# Design review: a nanobody against a YjgF-like protein

The target is a YjgF-like protein. The binder, a 122-residue nanobody, is modelled against a largely helical site that mixes hydrophobic patches with charged side chains.

Target sequence: MSEIKKVSTANACPPAGPYSQAIIAGPSIFVSGQIPADTKGNLIEGSIADKTKMCCENIKGILTEAGVGLDRVVKVNVFLDDMAHFAEMNGVFEQYFSHKPARSCVAVKQLPKGVPVEIECIAYNGTSAKL

Starting binder: QVQLVESGGGLVQAGGSLRLSCAASGSISKLPSVGWYRQAPGKQRELVAVIFSSGSTFYADSVEGRSTISSDNAKNTVYLQLSSLKPEDTAVYYCNAKKLLNPLLQEFKDYWGQGTQVTVSS

Structure prediction before any mutation:
Amino acid sequence: MSEIKKVSTANACPPAGPYSQAIIAGPSIFVSGQIPADTKGNLIEGSIADKTKMCCENIKGILTEAGVGLDRVVKVNVFLDDMAHFAEMNGVFEQYFSHKPARSCVAVKQLPKGVPVEIECIAYNGTSAKL
Amino acid sequence: QVQLVESGGGLVQAGGSLRLSCAASGSISKLPSVGWYRQAPGKQRELVAVIFSSGSTFYADSVEGRSTISSDNAKNTVYLQLSSLKPEDTAVYYCNAKKLLNPLLQEFKDYWGQGTQVTVSS
């Protein structure tokens, strides 16, 4: 149990089901898929750009609580409701993940609450990175 | 090929305003995005603002509330209105456009203008 910890913060969308915002497992931090909802759990209105920004801000808040910045993200999965949203999502994504982590981006049949974008990631905080 | 020509730069006092223009050689309504970047001496190029083909916009935090990006599709021109300018806004401002090369692979190419200097004096 000392190698596995739950991450919880009020600076990101609260969980809406049986999951944690993130799990620390050894040097790896697994962040649950973030939808475009604010720190009160309310879906935001706006563009794909606005919604992508909110997903990224939720990830940033969660990782900050886990003790790392976005520059420690090594893998990202982007889920879209339609690949027509790719360029707008990507324009925002590159501002948050300029270090170019590994990425998959796919269109899916449906996302929770009918949102057009959801983003999950894995960050790495190995002991050597702190030296 | 997309050719981009910036204009509207110059010297302005702190607190002032400028409107930058980016004229494109072809239809901008078919480009996924057109945006503005800036580069101050000794610094990396950074985003200022972008307008997407959907009409939605995204602004860097450093200029949010002080800038407006817009397009005139009939003139194939994108504008950046800067207000409440600070000496820190001094930079060469570049227009950028993305063009979709291969929709099956979602492959895009970036095109850049030559830049226009903005200098904000205190």
């Amino acid at each position: 149990m000392s190698e596995i910890k739950k991450v919880s913060t009020a600076n990101a969308c609260p969980p809406a089901g049986p999951y944690s915002q993130a799990i620390i497992a050894g040097p790896s931090i697994f962040v649950s898929g973030q939808i475009p909802a604010d720190t009160k759990g309310n879906l935001i209105e706006g563009s794909i750009a606005d919604k992508t920004k909110m997903c990224c801000e939720n990830i940033k808040g969660i990782l900050t609580e886990a003790g790392v910045g976005l520059d420690r993200v090594v893998k990202v999965n982007v889920f879209l409701d339609d690949m027509a949203h790719f360029a707008e999502m990507n324009g925002v994504f590159e501002q948050y993940f300029s270090h170019k982590p590994a990425r998959s981006c796919v269109a899916v049949k449906q996302l929770p609450k009918g949102v057009p974008v959801e983003i999950e990631c894995i960050a790495y905080n190995g002991t050597s990175a702190k030296l | 090929q997309v050719q981009l020509v910036e204009s509207g730069g110059g010297l302005v006092q702190a607190g002032g305003s400028l409107r930058l223009s980016c004229a494109a050689s072809g239809s901008i309504s078919k480009l996924p995005s057109v945006g503005w970047y800036r580069q101050a001496p000794g610094k990396q190029r950074e985003l200022v603002a972008v307008i997407f083909s959907s009409g939605s916009t995204f602004y860097a935090d450093s200029v949010e509330g002080r800038s407006t990006i817009s397009s005139d599709n009939a003139k194939n021109t994108v504008y950046l209105q800067l207000s409440s300018l600070k000496p820190e806004d001094t930079a060469v401002y570049y227009c950028n456009a993305k063009k979709l090369l291969n929709p099956l692979l979602q492959e895009f190419k970036d095109y850049w203008g030559q830049g226009t200097q903005v200098t904000v004096s205190s």

Numbering is sequential along each chain and follows no antibody scheme. All structures and outcomes here are computed predictions and may not reflect what real binding experiments would show.

In the starting model, the binder's CDR2 places Phe52 and Phe58 against the helices, while Ser54 and Ser56 hydrogen-bond to target Glu88. In CDR3, Gln106 and Phe108 cover the patch formed by target Phe86 and Ala87. Framework Leu47 rests on target Gln95, and framework Glu64 forms a salt bridge with target Lys53. Every substitution below is in the binder.

## 1. Pro32Ser

Pro32, in CDR1, only grazes target Ala87. With Pro32Ser, the binder is predicted to outperform the starting design and becomes the incumbent, the best design so far. Serine makes the same marginal contact, so the contacts do not explain the gain.

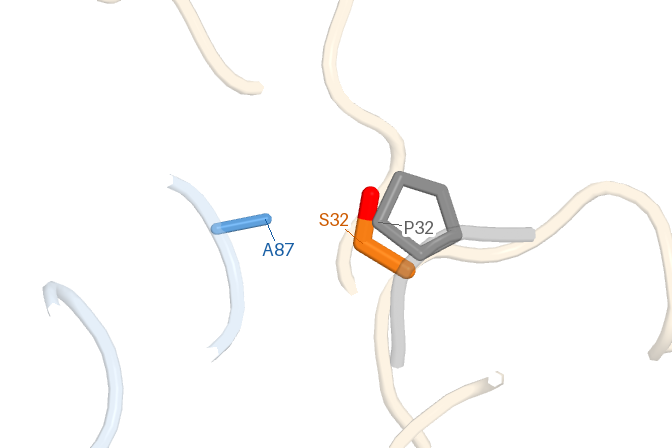
Pro32Ser beside target Ala87, with the old side chain in gray, the new one in orange and target residues in blue. Only one of the repeated predictions is pictured each time, with dashes for its possible hydrogen bonds; a bond that most other predictions lack is treated as absent in the text.

## 2. Phe58Glu + Lys98His + Pro103Val

Phe58, in CDR2, lies against target Lys53, Val92, Gln95 and Tyr96. In CDR3, Lys98 brushes target Glu94, and Pro103 has no consistent partner. Predicted binding deteriorates sharply versus the incumbent, which stays. No reliable pose emerges. Putting a carboxylate where an aromatic ring sat is a plausible cause, but the three effects cannot be separated.

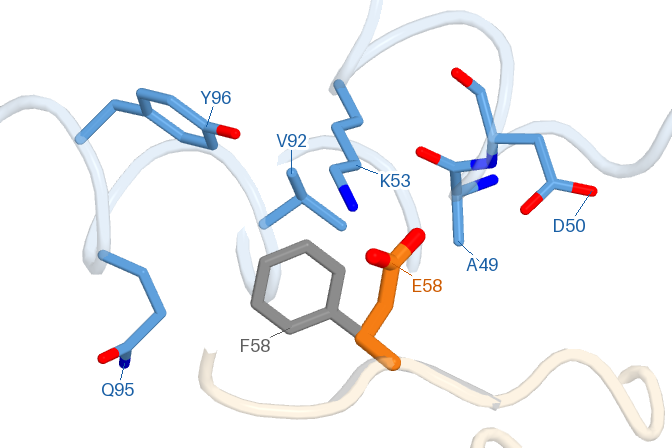
Phe58Glu overlaid on the earlier pose, with target Ala49, Asp50, Lys53, Val92, Gln95 and Tyr96.

## 3. Leu100Tyr

Leu100, in CDR3, makes no stable contact with the target. Modelled binding with Leu100Tyr worsens, and the candidate is dropped. The tyrosine covers target Phe86 and Ala87 and hydrogen-bonds to target Asn90, while binder Phe108 loses its hold on the first two. The rings appear to compete for one patch, so the new contacts come at a price.

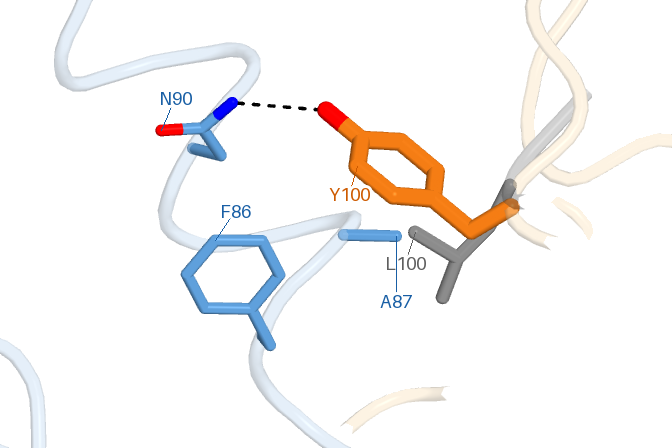
Leu100Tyr with target Phe86, Ala87 and Asn90.

## 4. Ser56Gly

Ser56, in CDR2, hydrogen-bonds to target Glu88. The prediction marks Ser56Gly as probably tighter than the incumbent, and it is carried forward with Pro32Ser. Glycine gives up the hydrogen bond and only skims target Ser47 and Glu88. Its small size or backbone freedom may let the loop settle better, though the contacts alone do not show why.

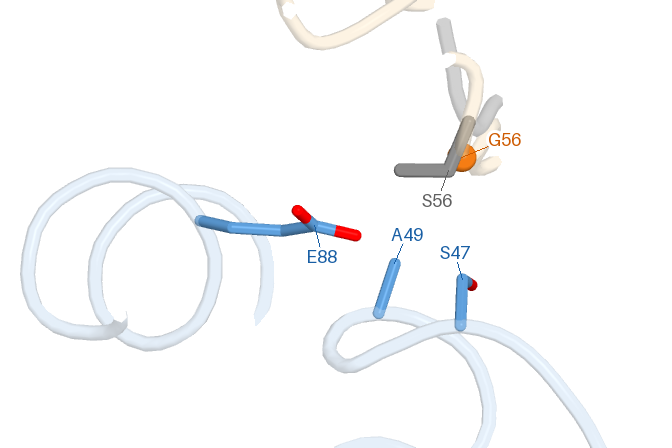
Ser56Gly with target Ser47, Ala49 and Glu88.

## 5. Leu100Tyr

In the incumbent carrying Gly56, CDR3 Leu100 now rests on target Phe86. Here Leu100Tyr is predicted to be neutral for binding and is not adopted. Tyrosine again covers target Phe86 and Ala87 and bonds to Asn90. Binder Leu105 gains contact with this patch, while binder Gln106 and Phe108 lose theirs. Gains and losses seem to cancel in this background.

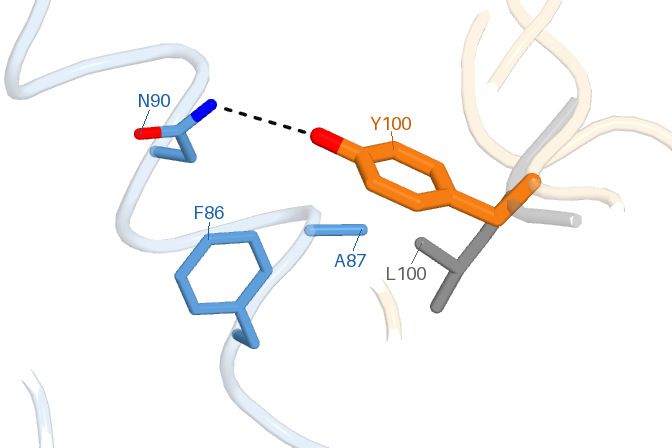
Leu100Tyr beside target Phe86, Ala87 and Asn90.

## 6. Phe58Trp

CDR2 Phe58 contacts target Lys53, Val92, Gln95 and Tyr96. With Phe58Trp, the binder is expected to underperform the incumbent, so phenylalanine stays. Tryptophan keeps target Val92 and Gln95 but loses Lys53 and Tyr96. The larger ring probably cannot seat in the same way, suggesting that aromatic character alone is not enough.

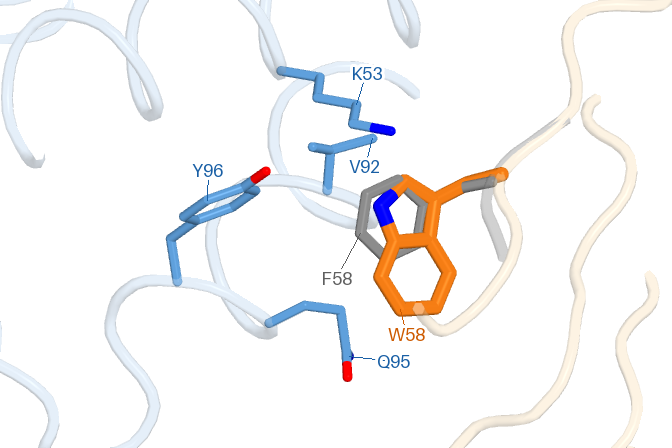
Phe58Trp with target Lys53, Val92, Gln95 and Tyr96.

## 7. Gly56Asp

Gly56, in CDR2, lightly touches target Ser47 and Glu88. Computed binding deteriorates greatly versus the incumbent, and Gly56Asp is discarded. The binder adopts a different pose, where the aspartate hydrogen-bonds to the backbone of target Leu70 and Asp71, close to the latter's negative charge. Crowding or repulsion near target Glu88 may disfavor the original pose.

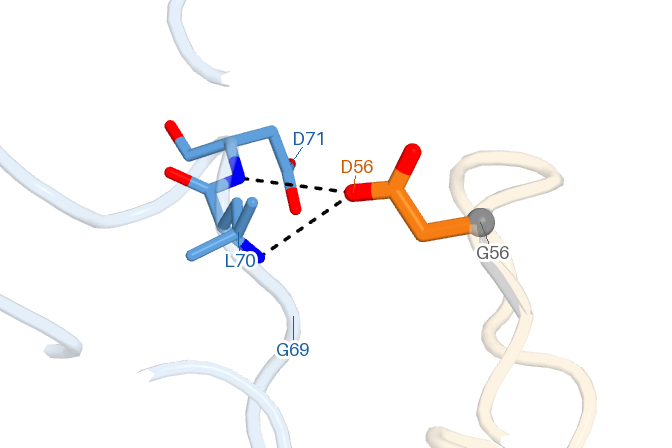
Gly56Asp with the old binder overlaid on the new pose, beside target Gly69, Leu70 and Asp71.

## 8. Ser54Asp

Ser54 supplies the remaining CDR2 hydrogen bond to target Glu88. Predicted binding with Ser54Asp worsens severely, and serine is retained. The binder can no longer be placed with confidence. The likely reason is that a hydroxyl able to donate to the glutamate becomes a carboxylate that repels it.

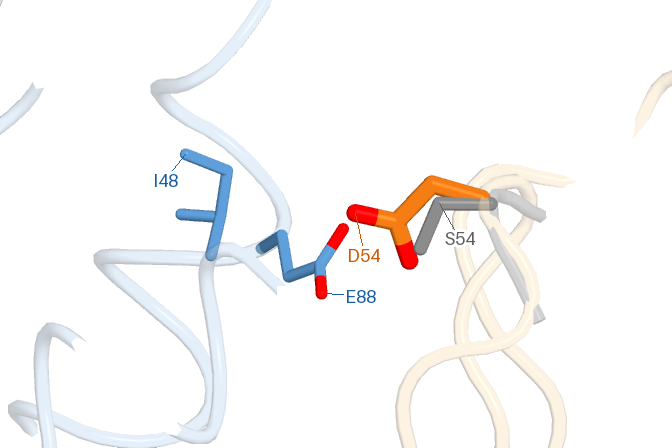
Ser54Asp overlaid on the earlier pose, with target Ile48 and Glu88.

## 9. Gly56Gln + Leu100Ile + Phe108Gln

CDR2 Gly56 skims target Ser47 and Glu88. In CDR3, Leu100 meets target Phe86, and Phe108 meets both Phe86 and Ala87. The prediction flags this candidate as probably far looser than the incumbent, and it is set aside. It has no dependable pose. Bulk at position 56 and weaker hydrophobic cover over target Phe86 could both contribute.

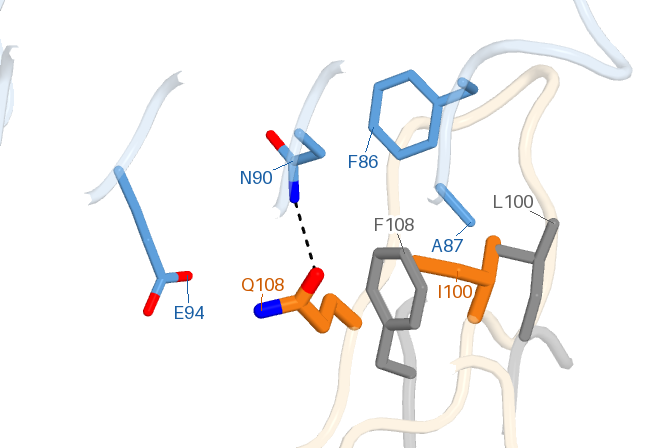
Phe108Gln + Leu100Ile with target Phe86, Ala87, Asn90 and Glu94.

## 10. Leu31Phe + Leu100Tyr + Phe108Met

Leu31, in CDR1, has no regular target partner, while CDR3 Leu100 and Phe108 share target Phe86, with Phe108 also on Ala87. The combination is computed to be neutral for binding and is not kept. Tyr100 covers target Phe86 and Ala87 and bonds to Asn90, whereas Phe31 and Met108 make no lasting contact. Tyrosine appears to take over the role of Phe108.

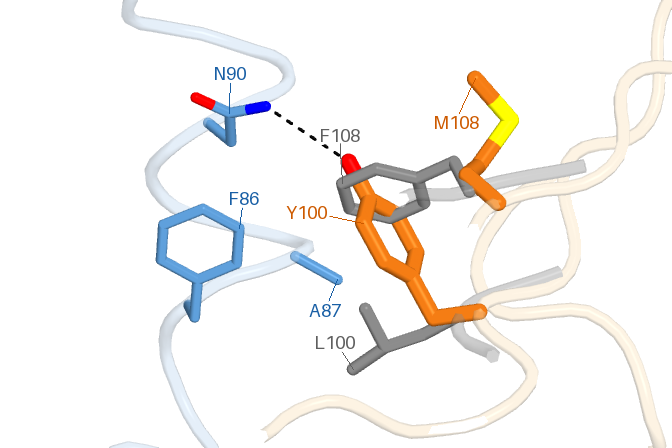
Leu100Tyr + Phe108Met with target Phe86, Ala87 and Asn90.

## 11. Phe52Gly

Phe52, in CDR2, sits against target Ala49, Glu88, Gly91 and Val92. With Phe52Gly, the binder is predicted to fall far short of the incumbent, which stands. No trustworthy pose remains. The target's small alanine and glycine probably let a ring lie close against the helices, and removing it would leave that space empty.

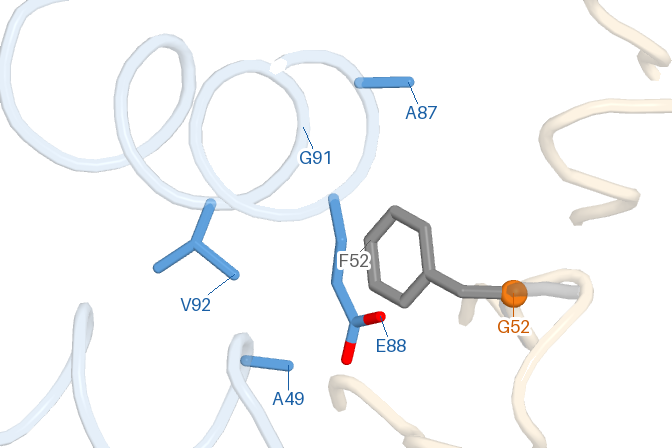
Phe52Gly overlaid on the earlier pose, with target Ala49, Ala87, Glu88, Gly91 and Val92.

## 12. Leu31Phe + Asn102Asp + Lys109Glu

CDR1 Leu31 and CDR3 Asn102 and Lys109 all lack persistent target contacts. Modelled binding holds steady versus the incumbent, which is unchanged. The replacements do not engage the target either. Added negative charge seems tolerable where it stays out of the interface.

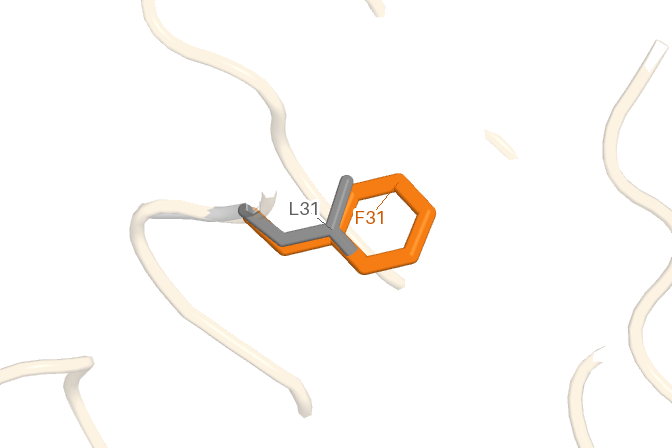
Leu31Phe, with no target residue close enough to draw.

## 13. Phe108Leu

CDR3 Phe108 covers target Phe86 and Ala87. Predicted binding with Phe108Leu holds, and the substitution is not carried forward. Leucine keeps only target Ala87, while binder Gln106 gains contact with target Met83. That adjustment may offset the lost ring contact.

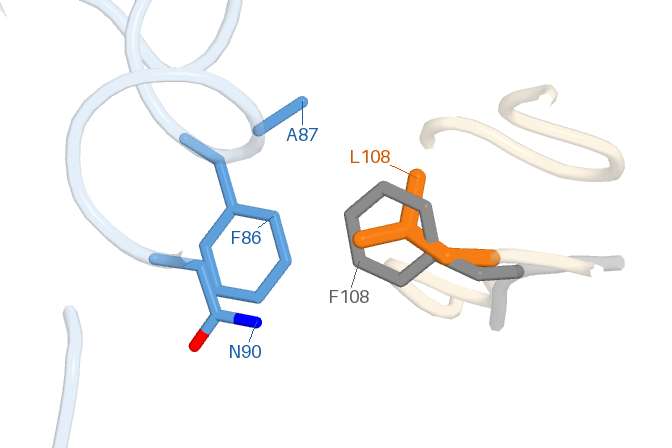
Phe108Leu with target Phe86, Ala87 and Asn90.

## 14. Ser54Tyr + Pro103Glu + Gln106Glu

CDR2 Ser54 hydrogen-bonds to target Glu88. In CDR3, Pro103 grazes target Met83, and Gln106 rests on target Phe86 while hydrogen-bonding to target Arg103. The candidate is modelled as probably much looser than the incumbent and is dropped. Its placement is uncertain. Tyrosine may be too large for the serine's position, and the new acids may also hurt, but no single cause is isolated.

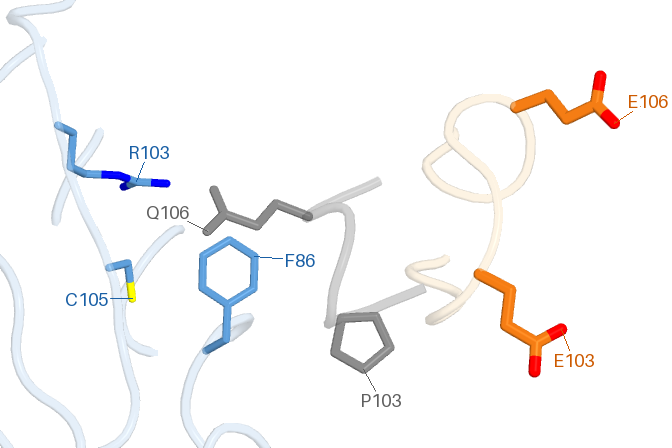
Gln106Glu + Pro103Glu overlaid on the earlier pose, with target Phe86, Arg103 and Cys105.

## 15. Phe58Met

The ring of CDR2 Phe58 spans target Lys53, Val92, Gln95 and Tyr96. Phe58Met is predicted to be strongly unfavorable for binding, and the incumbent stays. Like tryptophan, methionine retains only target Val92 and Gln95. Binder Phe52 also loses target Val92. The shape of phenylalanine probably both fits this surface and helps seat the neighboring ring.

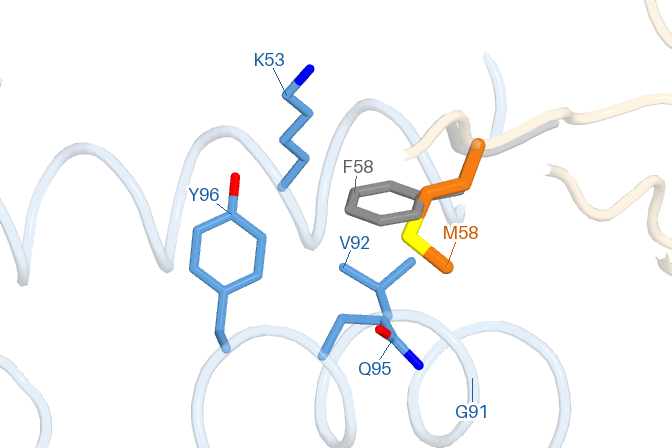
Phe58Met with target Lys53, Gly91, Val92, Gln95 and Tyr96.

## 16. Leu100Tyr + Pro103Ala + Asp110Glu

All three positions lie in CDR3. Leu100 rests on target Phe86, Pro103 brushes target Met83, and Asp110 has no stable partner. With these substitutions, the binder is predicted to outperform the incumbent, and all three are carried forward.

Tyr100 again replaces Phe108 on target Phe86 and Ala87 and bonds to target Asn90. Ala103 lightly touches target Met83, Ala84 and Phe86, Glu110 remains unengaged, and binder Lys98 gains a salt bridge to target Glu94. Since Leu100Tyr alone is neutral in this background, the gain seems to require at least one of its companions, perhaps through a change in loop shape.

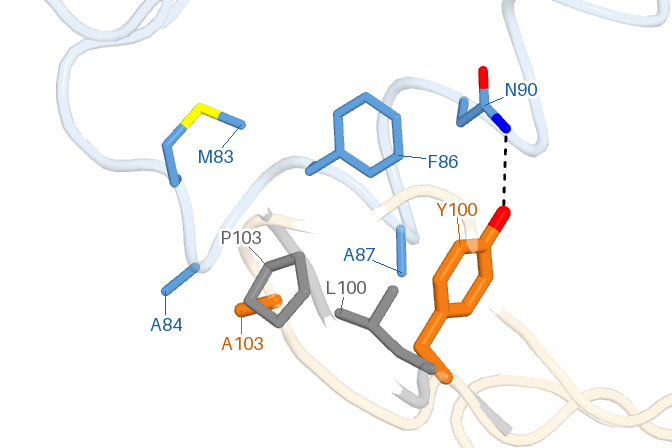
Leu100Tyr + Pro103Ala with target Met83, Ala84, Phe86, Ala87 and Asn90.

## 17. Ala103Leu + Leu104Phe + Leu105Ile

In CDR3, Ala103 skims target Met83, Ala84 and Phe86, Leu104 lies against Met83, and Leu105 grazes Phe86. Computed binding holds steady versus the incumbent, which is retained. Leu103 still brushes target Met83 and Ala84, but Phe104 and Ile105 have no consistent contacts. This suggests that the contacts lost from this stretch contribute little.

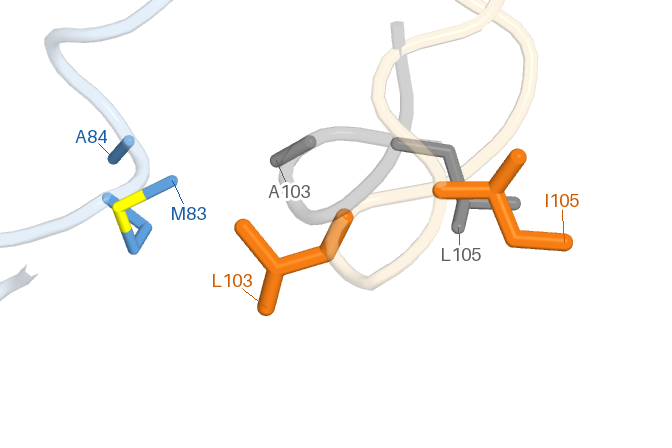
Ala103Leu + Leu105Ile with target Met83 and Ala84.

## The resulting design

The best design is candidate 16, which carries Pro32Ser + Ser56Gly + Leu100Tyr + Pro103Ala + Asp110Glu. It is predicted to bind far better than the starting nanobody, and its interface is modelled with confidence.

Final binder: QVQLVESGGGLVQAGGSLRLSCAASGSISKLSSVGWYRQAPGKQRELVAVIFSSGGTFYADSVEGRSTISSDNAKNTVYLQLSSLKPEDTAVYYCNAKKYLNALLQEFKEYWGQGTQVTVSS

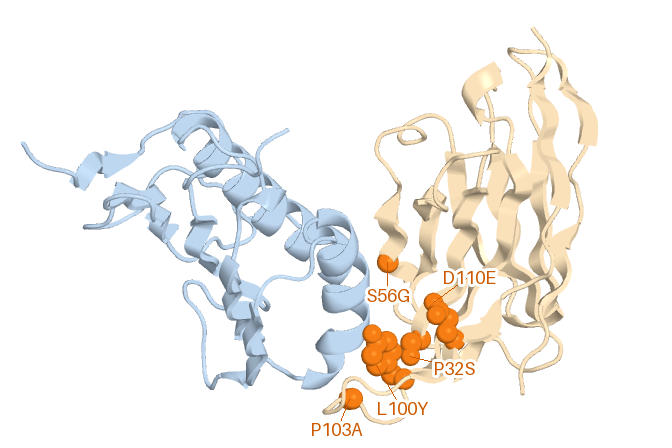
The whole final complex, with the target in pale blue, the binder in pale orange and side chains that differ from the start as orange spheres.

## What this target wants from a binder

The predictions favor an interface built on two CDR2 phenylalanines. Phe52 lies on target Ala49, Glu88, Gly91 and Val92, and Phe58 on target Lys53, Val92, Gln95 and Tyr96. Between them, they favor a small hydrogen-bond donor, serine, at position 54 facing target Glu88, and glycine at 56. Framework Leu47 and Glu64 keep their contacts with target Gln95 and Lys53, although neither is tested by substitution. CDR1 Ser32 is preferred to proline for reasons the contacts leave open.

In CDR3, the favored designs give target Phe86 and Ala87 a hydrophobic cover, from position 108 or from Tyr100, which also reaches target Asn90. Tyrosine is part of a predicted gain only alongside Ala103 and Glu110, in a design where binder Lys98 pairs with target Glu94. Binder Leu104 and Gln106 complete this edge on target Met83 and Phe86. Positions 31, 102 to 105 and 109 each tolerate some change.

The predictions argue against removing the ring at 52, replacing Phe58 with either tryptophan or methionine, and placing aspartate at 54 or 56 near target Glu88. Larger neutral side chains at 54 and 56 are also suspect, though that evidence comes only from combined substitutions.